Engineer: The target is acyl-CoA thioesterase from Salinibacterium.

Target sequence: MPGTYVVVVPLRWSDVDVNGHVNNARVATLLEEARVSWRSNAVIIDGIDSFGRSPFVASATTNYRRPVEYGSEFVVDVSIRAVGTSSYTMGFVARQSGQVVIDGSTVMVVVDDSGASRPLDQTERDYLERWAATGD

Starting minibinder: DFKYLTPEELDNLTLKQRIKKIEKYLKELEKRPDKRAKRSLASNIRYALAYFAYQARNRGPENPKEIRRRAKKFLRRIEEILAQ

Predicted structure:
């Protein structure tokens, strides 16, 4: 298992302002698509069935390093930066043409069928650790 | 029309209906001319497939391992469509 999951997230015409740049308010949707890609891989390919229940986003930090351009591929590196009791922190680094345009993180809270937070089980914890970013 | 699949909608379907719905969405994915729009729909289909494995784990007569095996076939189909 690599420590980084890489996904190309398509840009939508509706995300673009009059200057040809993706509106910063729309970046959360692009990052959500990256999270769905990672999570579906975890469930379907790697067998972590409990992750098929979508977690809630508890908080997010987004740094807008450069304008996001329409017409270049938006490539997102996803990793796991921290694992809590009922939560994990996903890290994102998005690039276009080799340049970092967006970086940040999102805290995800796992829930049961009622929508209440629940503890991660050991299988989930072990899986999240496989995607831990390599330190310096 | 084609709207994003949600847990509420998927919870109300039998296994046969869920499979038929995915097949319909895959046909739409094939027909869609805009590569970016294709990938958005593909993301929603992946979401639905992952949710099926979750449903099998908690409820219903189906084995999660078998559901994942079916989902892998659909996932491969998505990749084939996107590669065109």
């Amino acid at each position: 298992m690599p420590g980084t999951y890489v996904v190309v997230v398509p840009l939508r015409w509706s995300d673009v302002d009059v200057n040809g740049h993706v509106n910063n308010a729309r970046v959360a949707t692009l990052l959500e698509e990256a999270r769905v890609s990672w999570r579906s891989n975890a469930v379907i390919i790697d067998g972590i069935d409990s992750f098929g229940r979508s977690p809630f986003v508890a908080s997010a930090t987004t740094n807008y390093r450069r304008p996001v351009e329409y017409g270049s591929e938006f490539v997102v590196d996803v990793s796991i930066r921290a694992v809590g009791t009922s939560s994990y922190t996903m890290g994102f680094v998005a690039r276009q043409s080799g340049q970092v345009v967006i970086d940040g993180s999102t805290v995800m809270v796992v829930v049961d069928d009622s929508g209440a937070s629940r503890p991660l089980d050991q299988t989930e914890r072990d899986y999240l650790e496989r995607w831990a970013a390599t330190g310096d | 029309d084609f709207k994003y699949l949600t847990p509420e909608e998927l919870d109300n379907l039998t296994l046969k209906q869920r499979i038929k719905k995915i097949e319909k969405y895959l046909k739409e994915l094939e027909k869609r001319p805009d590569k970016r729009a294709k990938r958005s729909l593909a993301s929603n289909i992946r979401y639905a497939l992952a949710y099926f494995a979750y449903q099998a784990r908690n409820r219903g007569p189906e084995n999660p391992k078998e559901i994942r095996r079916r989902a892998k076939k659909f996932l491969r189909r998505i990749e084939e469509i996107l590669a065109q």

Analyst: None of these binders has been made or assayed; all structures and binding effects are predictions.

Engineer: Would N58H+L75F in the binder be a gain or a loss for binding?

Analyst: A large predicted loss against the starting design, our reference. L75, on binder helix 4, rests against target I44 and I45, while binder N58 only grazes target D113. Phenylalanine may crowd the isoleucines, but the variant has no reliable pose, and neither substitution is isolated.

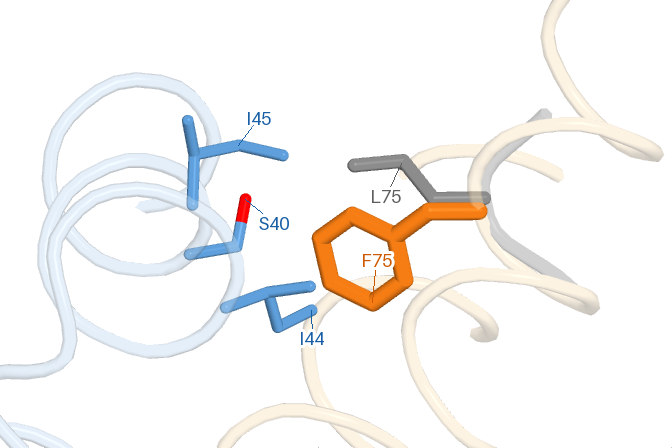
L75F overlaid on the earlier pose, with the old side chain gray, the new one orange, and target S40, I44 and I45 blue. Only one of the repeated predictions is pictured each time, with dashes for its possible hydrogen bonds; the discussion ignores those that don't recur across predictions.

Engineer: Would you keep Y51H+K72F or drop it?

Analyst: Drop it; predicted binding suffers badly. Binder Y51 hardly reaches target G52, while binder K72 lies along target I44 and I45. A rigid ring may fit there less well than lysine's flexible chain, though the variant cannot be placed with confidence.

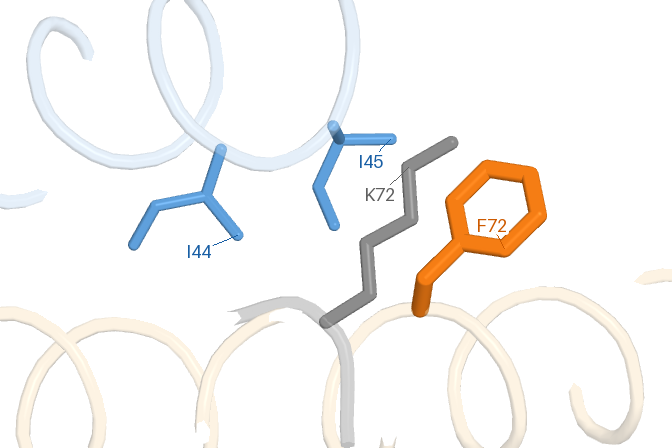
K72F beside target I44 and I45.

Engineer: Does N58L bind less or more avidly than the reference?

Analyst: Less avidly, as modelled, and its pose is uncertain. Position 58, on binder helix 3, sits near target D113, whose carboxylate plausibly prefers a polar neighbor to leucine.

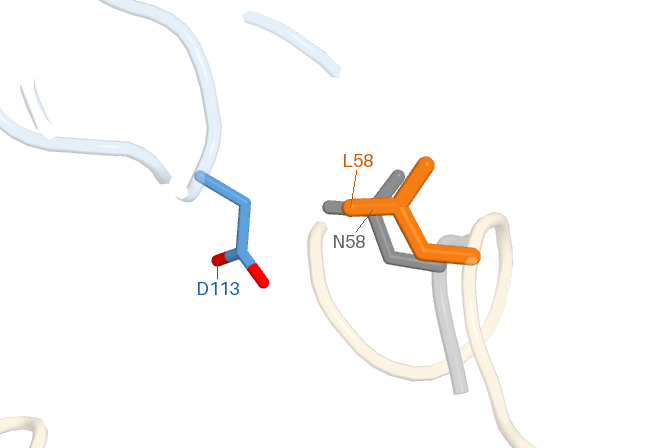
N58L near target D113.

Engineer: Tell me plainly whether L75K helps or harms binding.

Analyst: It harms predicted binding severely. No dependable pose emerges, but putting a charge where leucine meets target I44 and I45 probably spoils a hydrophobic contact.

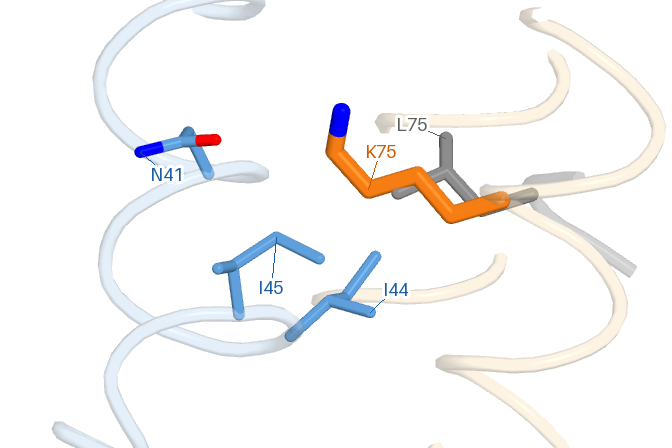
L75K with target N41, I44 and I45.

Engineer: Imagine the reference with only Y51F+R57V changed. How would its affinity compare?

Analyst: Lower, by prediction. Binder Y51 loses its hydroxyl, and binder R57, which lies against target D49 and S50, loses length and charge. Valine may suit that polar patch poorly, but without a trustworthy pose the cause stays open.

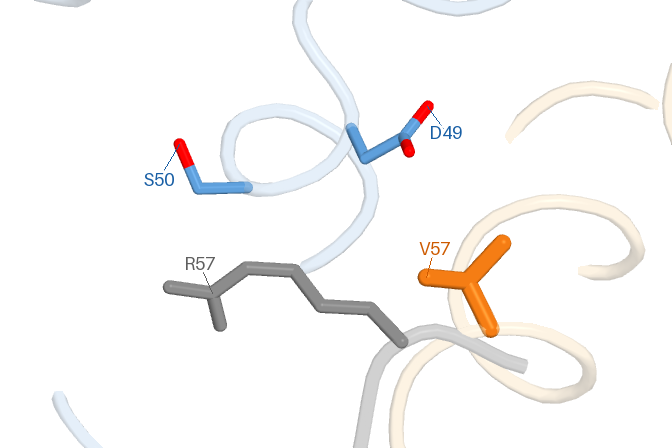
R57V beside target D49 and S50.

Engineer: Is K35F+N58K a gain or a loss?

Analyst: A predicted gain, making this the reference. Binder K35 has no steady contact, whereas F35 settles against target P10 and R12, both reasonable surfaces for an aromatic ring. Binder K58 still only brushes target D113. Elsewhere, binder R39 gains a salt bridge to target D15, binder R36 approaches target R26, and some packing is lost. Neither substitution earns sole credit.

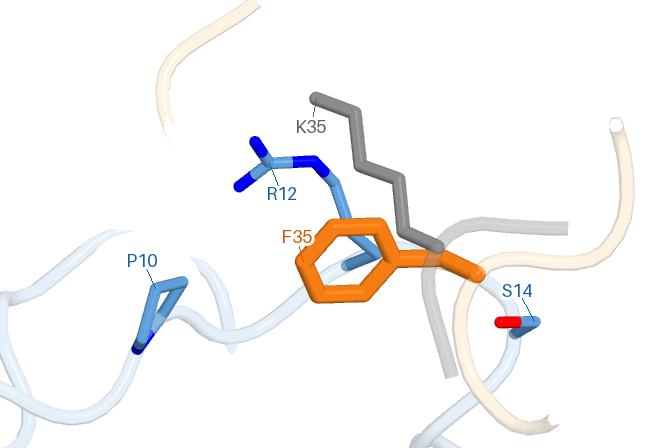
K35F with target P10, R12 and S14, the old binder overlaid on the new pose.

Engineer: Keep or drop P7E?

Analyst: Keep it as the new reference; predicted binding improves. Proline, on binder helix 1, scarcely meets target R53, while glutamate lies against it and forms a salt bridge. The benefit could come from reach as well as charge.

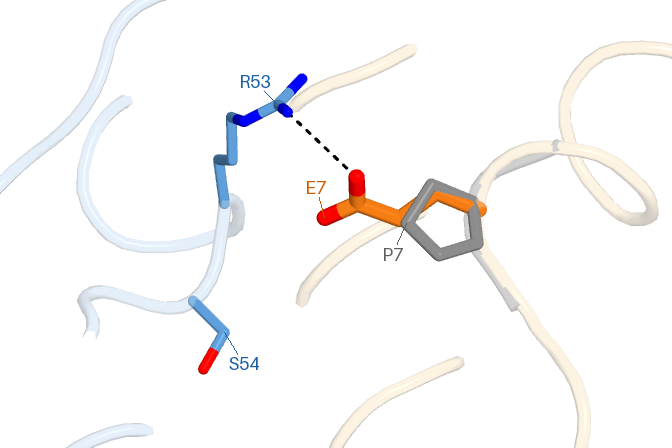
P7E beside target R53 and S54.

Engineer: Does R36L bind less or more avidly?

Analyst: About equally in the predictions, so the reference stands. Leucine removes a positive charge near target R26, keeps touching that residue and adds target T29. That looks favorable, and the contacts don't explain the lack of benefit.

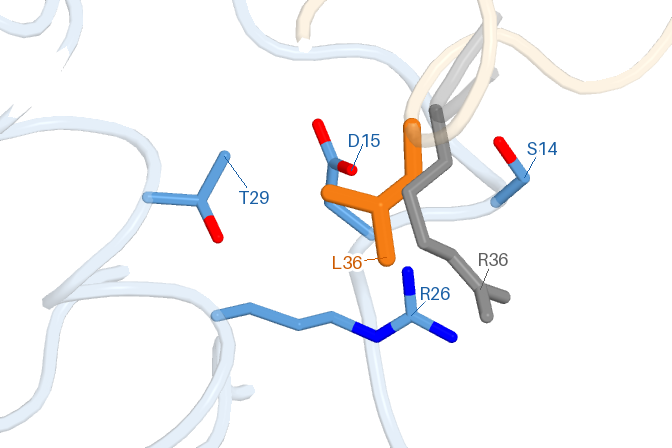
R36L among target S14, D15, R26 and T29.

Engineer: Does R39K+K72R help or harm?

Analyst: It harms predicted binding. Binder K39 keeps arginine's bonds to target E33 and the P10 backbone, but loses target D15 and L30. Binder R46 also loses its salt bridge to target E33. These losses may outweigh the additions, which include a hydrogen bond from binder R72 to the backbone of target I44.

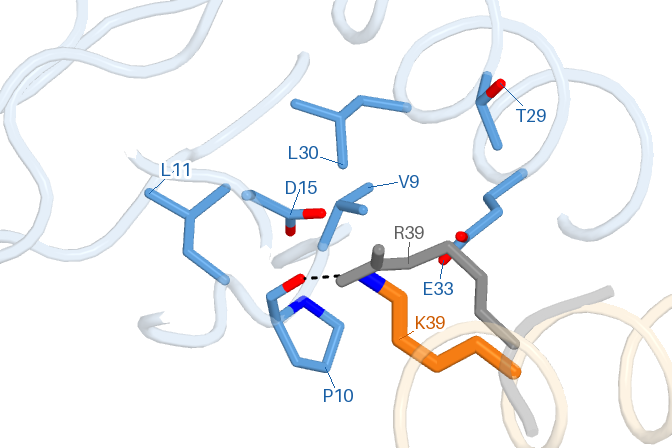
Binder R39K with target P10, D15, L30 and E33.

Engineer: Suppose only A53V+R68V changes. How does affinity compare?

Analyst: It is predicted to fall. Binder position 53 shifts its contact from target D49 to V43. Binder R68 touches target I44 and G47 and forms a salt bridge with D49, whereas valine only skims I44. Losing that reach and charge is a plausible cause.

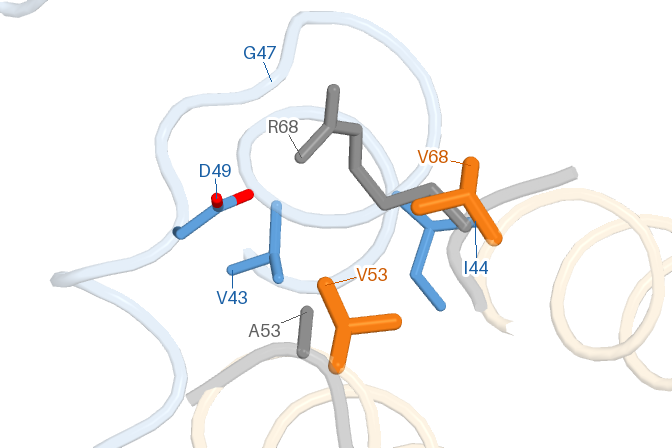
R68V and A53V with target V43, I44, G47 and D49.

Engineer: Would R46Q+A50K be a gain or a loss?

Analyst: A large predicted loss, with no credible pose. Glutamine cannot keep binder R46's salt bridge to target E33, and lysine puts bulk and charge where binder A50 meets target V43. Either could contribute.

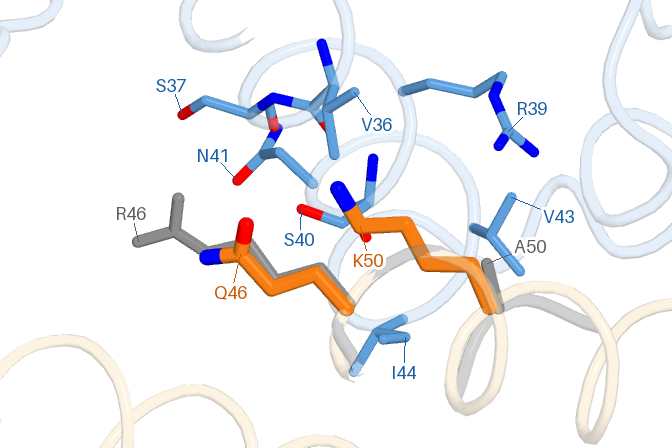
A50K and R46Q overlaid on the earlier pose, near target V36, S40, V43 and I44.

Engineer: Would you keep Y54R+R57Y?

Analyst: Drop it; expected binding falls sharply. Binder Y54 covers target S50, G52 and R53 and hydrogen-bonds to D113, while binder R57 lies by target D49. The swap may bring positive charge too near target R53, though the new geometry is unresolved.

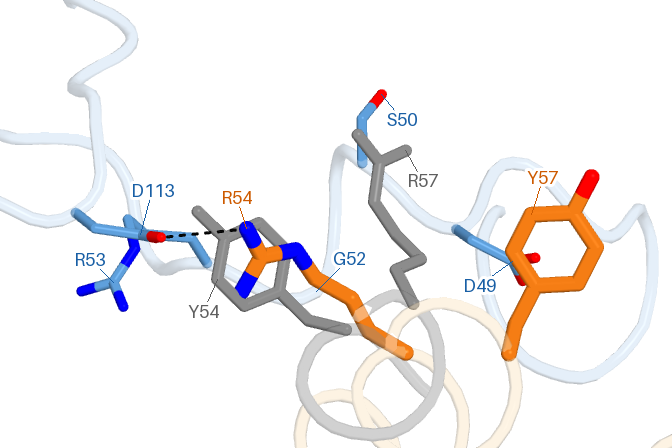
Y54R and R57Y with target D49, S50, G52, R53 and D113.

Engineer: Does S43R bind less or more avidly than the reference?

Analyst: More avidly, by prediction, and it becomes the reference. Serine, on binder helix 3, hardly reaches target E33 and V36. Arginine extends along V36 and forms salt bridges with target E32 and E33, so its length and charge appear well matched to this acidic patch. Binder R39 gives up its own bridge to E33.

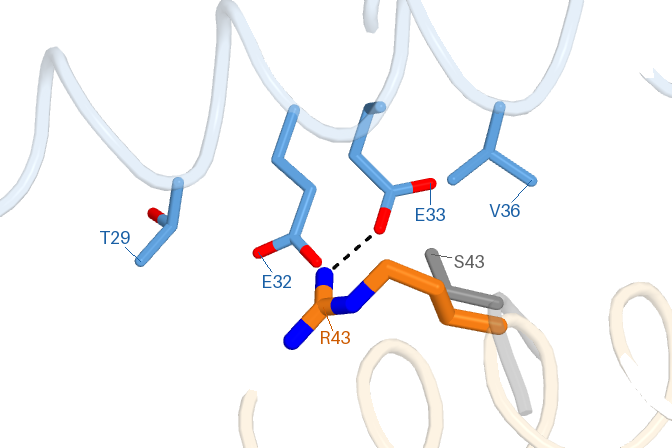
S43R with target T29, E32, E33 and V36.

Engineer: Plainly, does R46G+Y51M help or harm?

Analyst: It greatly harms modelled binding and leaves the pose undetermined. Glycine removes the side chain meeting target E33 and V36 and may destabilize binder helix 3. Methionine replaces a ring that now rests on target R53. Their effects cannot be separated.

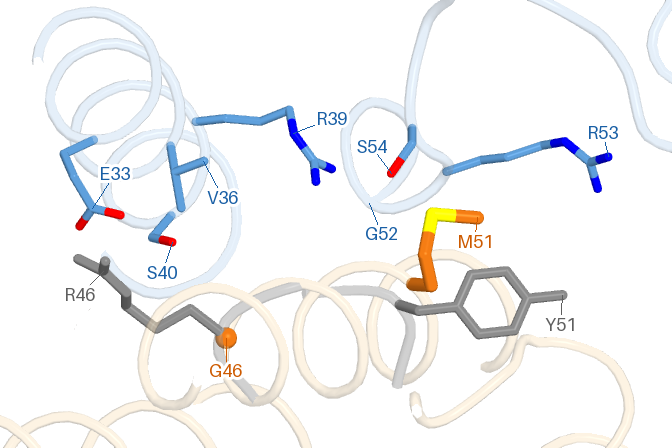
Y51M and R46G overlaid on the earlier pose, near target E33, V36, G52 and R53.

Engineer: Imagine changing only E7K. How would affinity compare?

Analyst: Predicted affinity is roughly unchanged, and E7 stays. Lysine loses the salt bridge to target R53 and a hydrogen bond to the target S54 backbone, yet still lies against R53 despite the like charge. Binder Y54 gains contact with target D113. The salt bridge therefore seems dispensable.

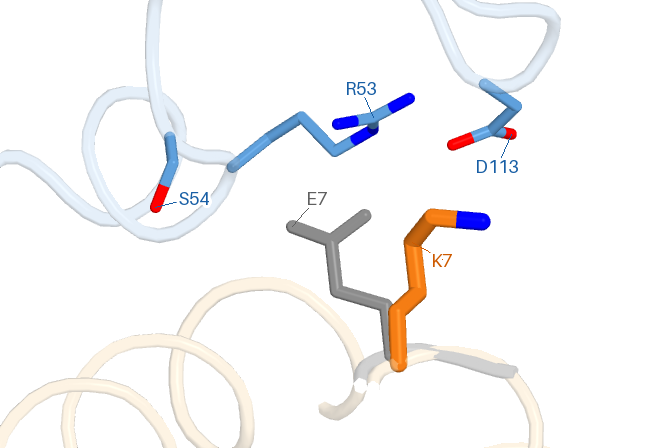
E7K with target R53, S54 and D113.

Engineer: Is F35N a gain or a loss?

Analyst: A predicted loss. Phenylalanine leans on target R12, while asparagine finds no lasting partner. Binder L82 also loses its backbone hydrogen bond to R12, and binder R46 its bridge to target E33. This single substitution suggests the ring helps seat the binder.

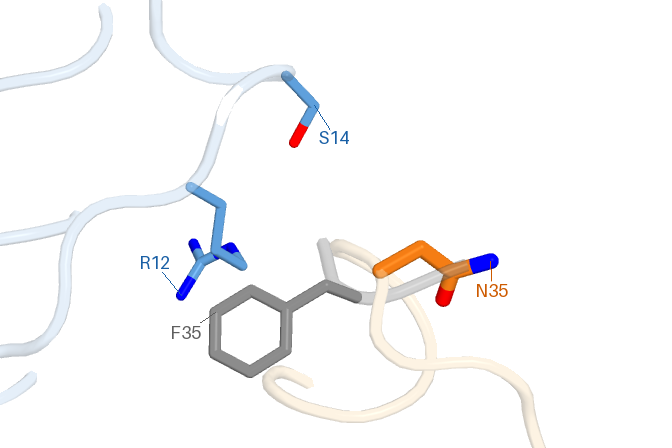
F35N near target R12 and S14.

Engineer: Keep or drop R46A+A50E?

Analyst: Drop it; computed binding is far worse. Binder E50 adds a salt bridge to target R39 and hydrogen bonds to target S40, but binder A46 loses target E33 and V36, and binder Y51 and A53 lose contacts too. Burying a carboxylate beside target V43 and I44 may cost more than its bonds repay.

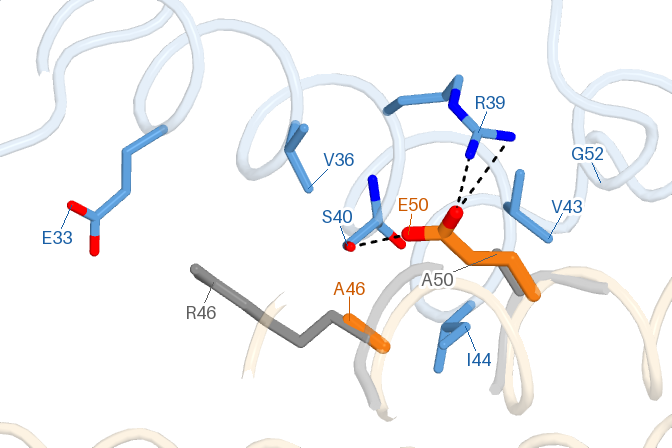
A50E and R46A with target E33, V36, R39, S40, V43 and I44.

Engineer: Does A50F+R68I bind less or more avidly than the reference?

Analyst: Far less avidly, as predicted, and the variant has no settled pose. Phenylalanine may be too large for the space where binder A50 meets target V43, and isoleucine cannot keep binder R68's salt bridge to target D49. Either or both could be responsible.

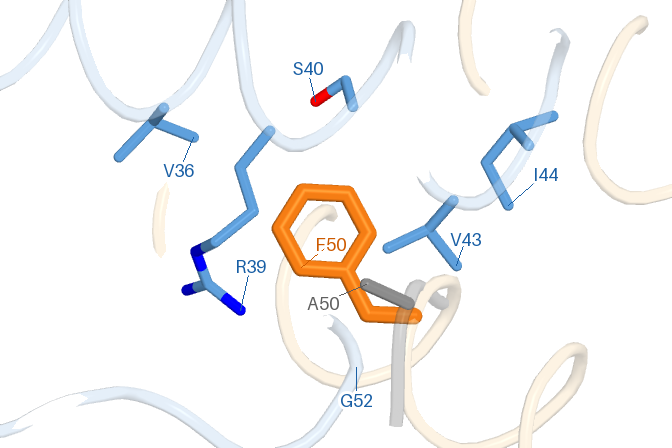
A50F with target V36, R39, S40, V43, I44 and G52.

Engineer: Does R46K+Y47I help or harm?

Analyst: It helps predicted binding, and both substitutions are carried forward. Binder K46 loses the bridge to target E33 and only brushes target V36 and S40. Binder position 47 moves from target S54 to V36, and binder R68 adds packing against target D49. Isoleucine against valine is a good hydrophobic match, though its contribution isn't isolated.

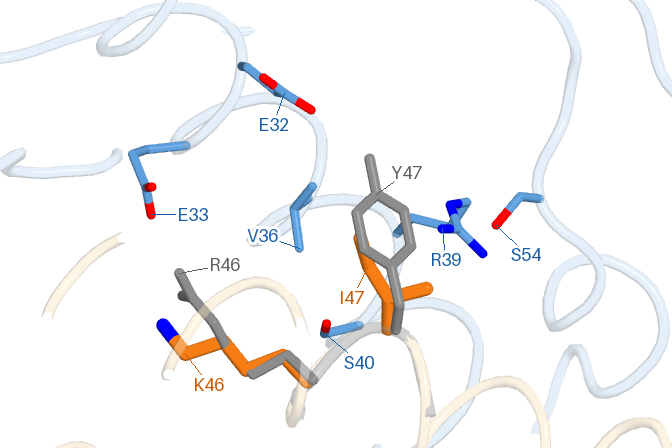
Y47I and R46K with target E32, E33, V36, R39, S40 and S54.

Engineer: Which design is best overall?

Analyst: That last variant, which carries P7E+K35F+S43R+R46K+Y47I+N58K. It is predicted to bind far better than the start, and its interface is modelled with confidence.

Final sequence: DFKYLTEEELDNLTLKQRIKKIEKYLKELEKRPDFRAKRSLARNIKIALAYFAYQARKRGPENPKEIRRRAKKFLRRIEEILAQ

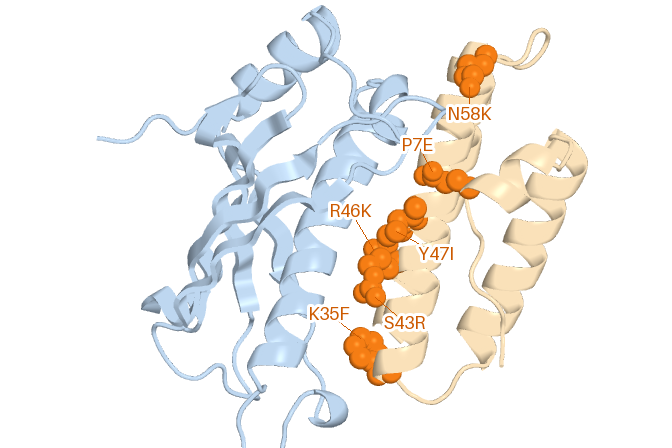
The final complex, with the target pale blue, the binder pale orange, and side chains that differ from the start as orange spheres.

Engineer: What does this target want from a binder?

Analyst: The predictions favor an interface carried by binder helices 3 and 4, with long positive side chains reaching the target's acids. Binder R39 pairs with target D15, binder R43 with target E32 and E33, binder R68 with target D49, and, in the final model, binder K58 with target D113.

They also favor well-fitted nonpolar contacts: binder L75 on target I44, the small binder A50 on target V43, and probably binder I47 on target V36. Rings appear to suit the target's loop arginines, with binder F35 on target R12 and binder Y51 and Y54 on target R53. At binder position 7, reaching that same arginine seems to matter more than charge.

On the binder, the predictions argue against lysine at 75, leucine at 58 and giving up the ring at 35. Bulk or charge at 50, shorter nonpolar side chains at 68, and replacing Y51, Y54, R57 or K72 also look unfavorable, though that evidence comes only from paired substitutions.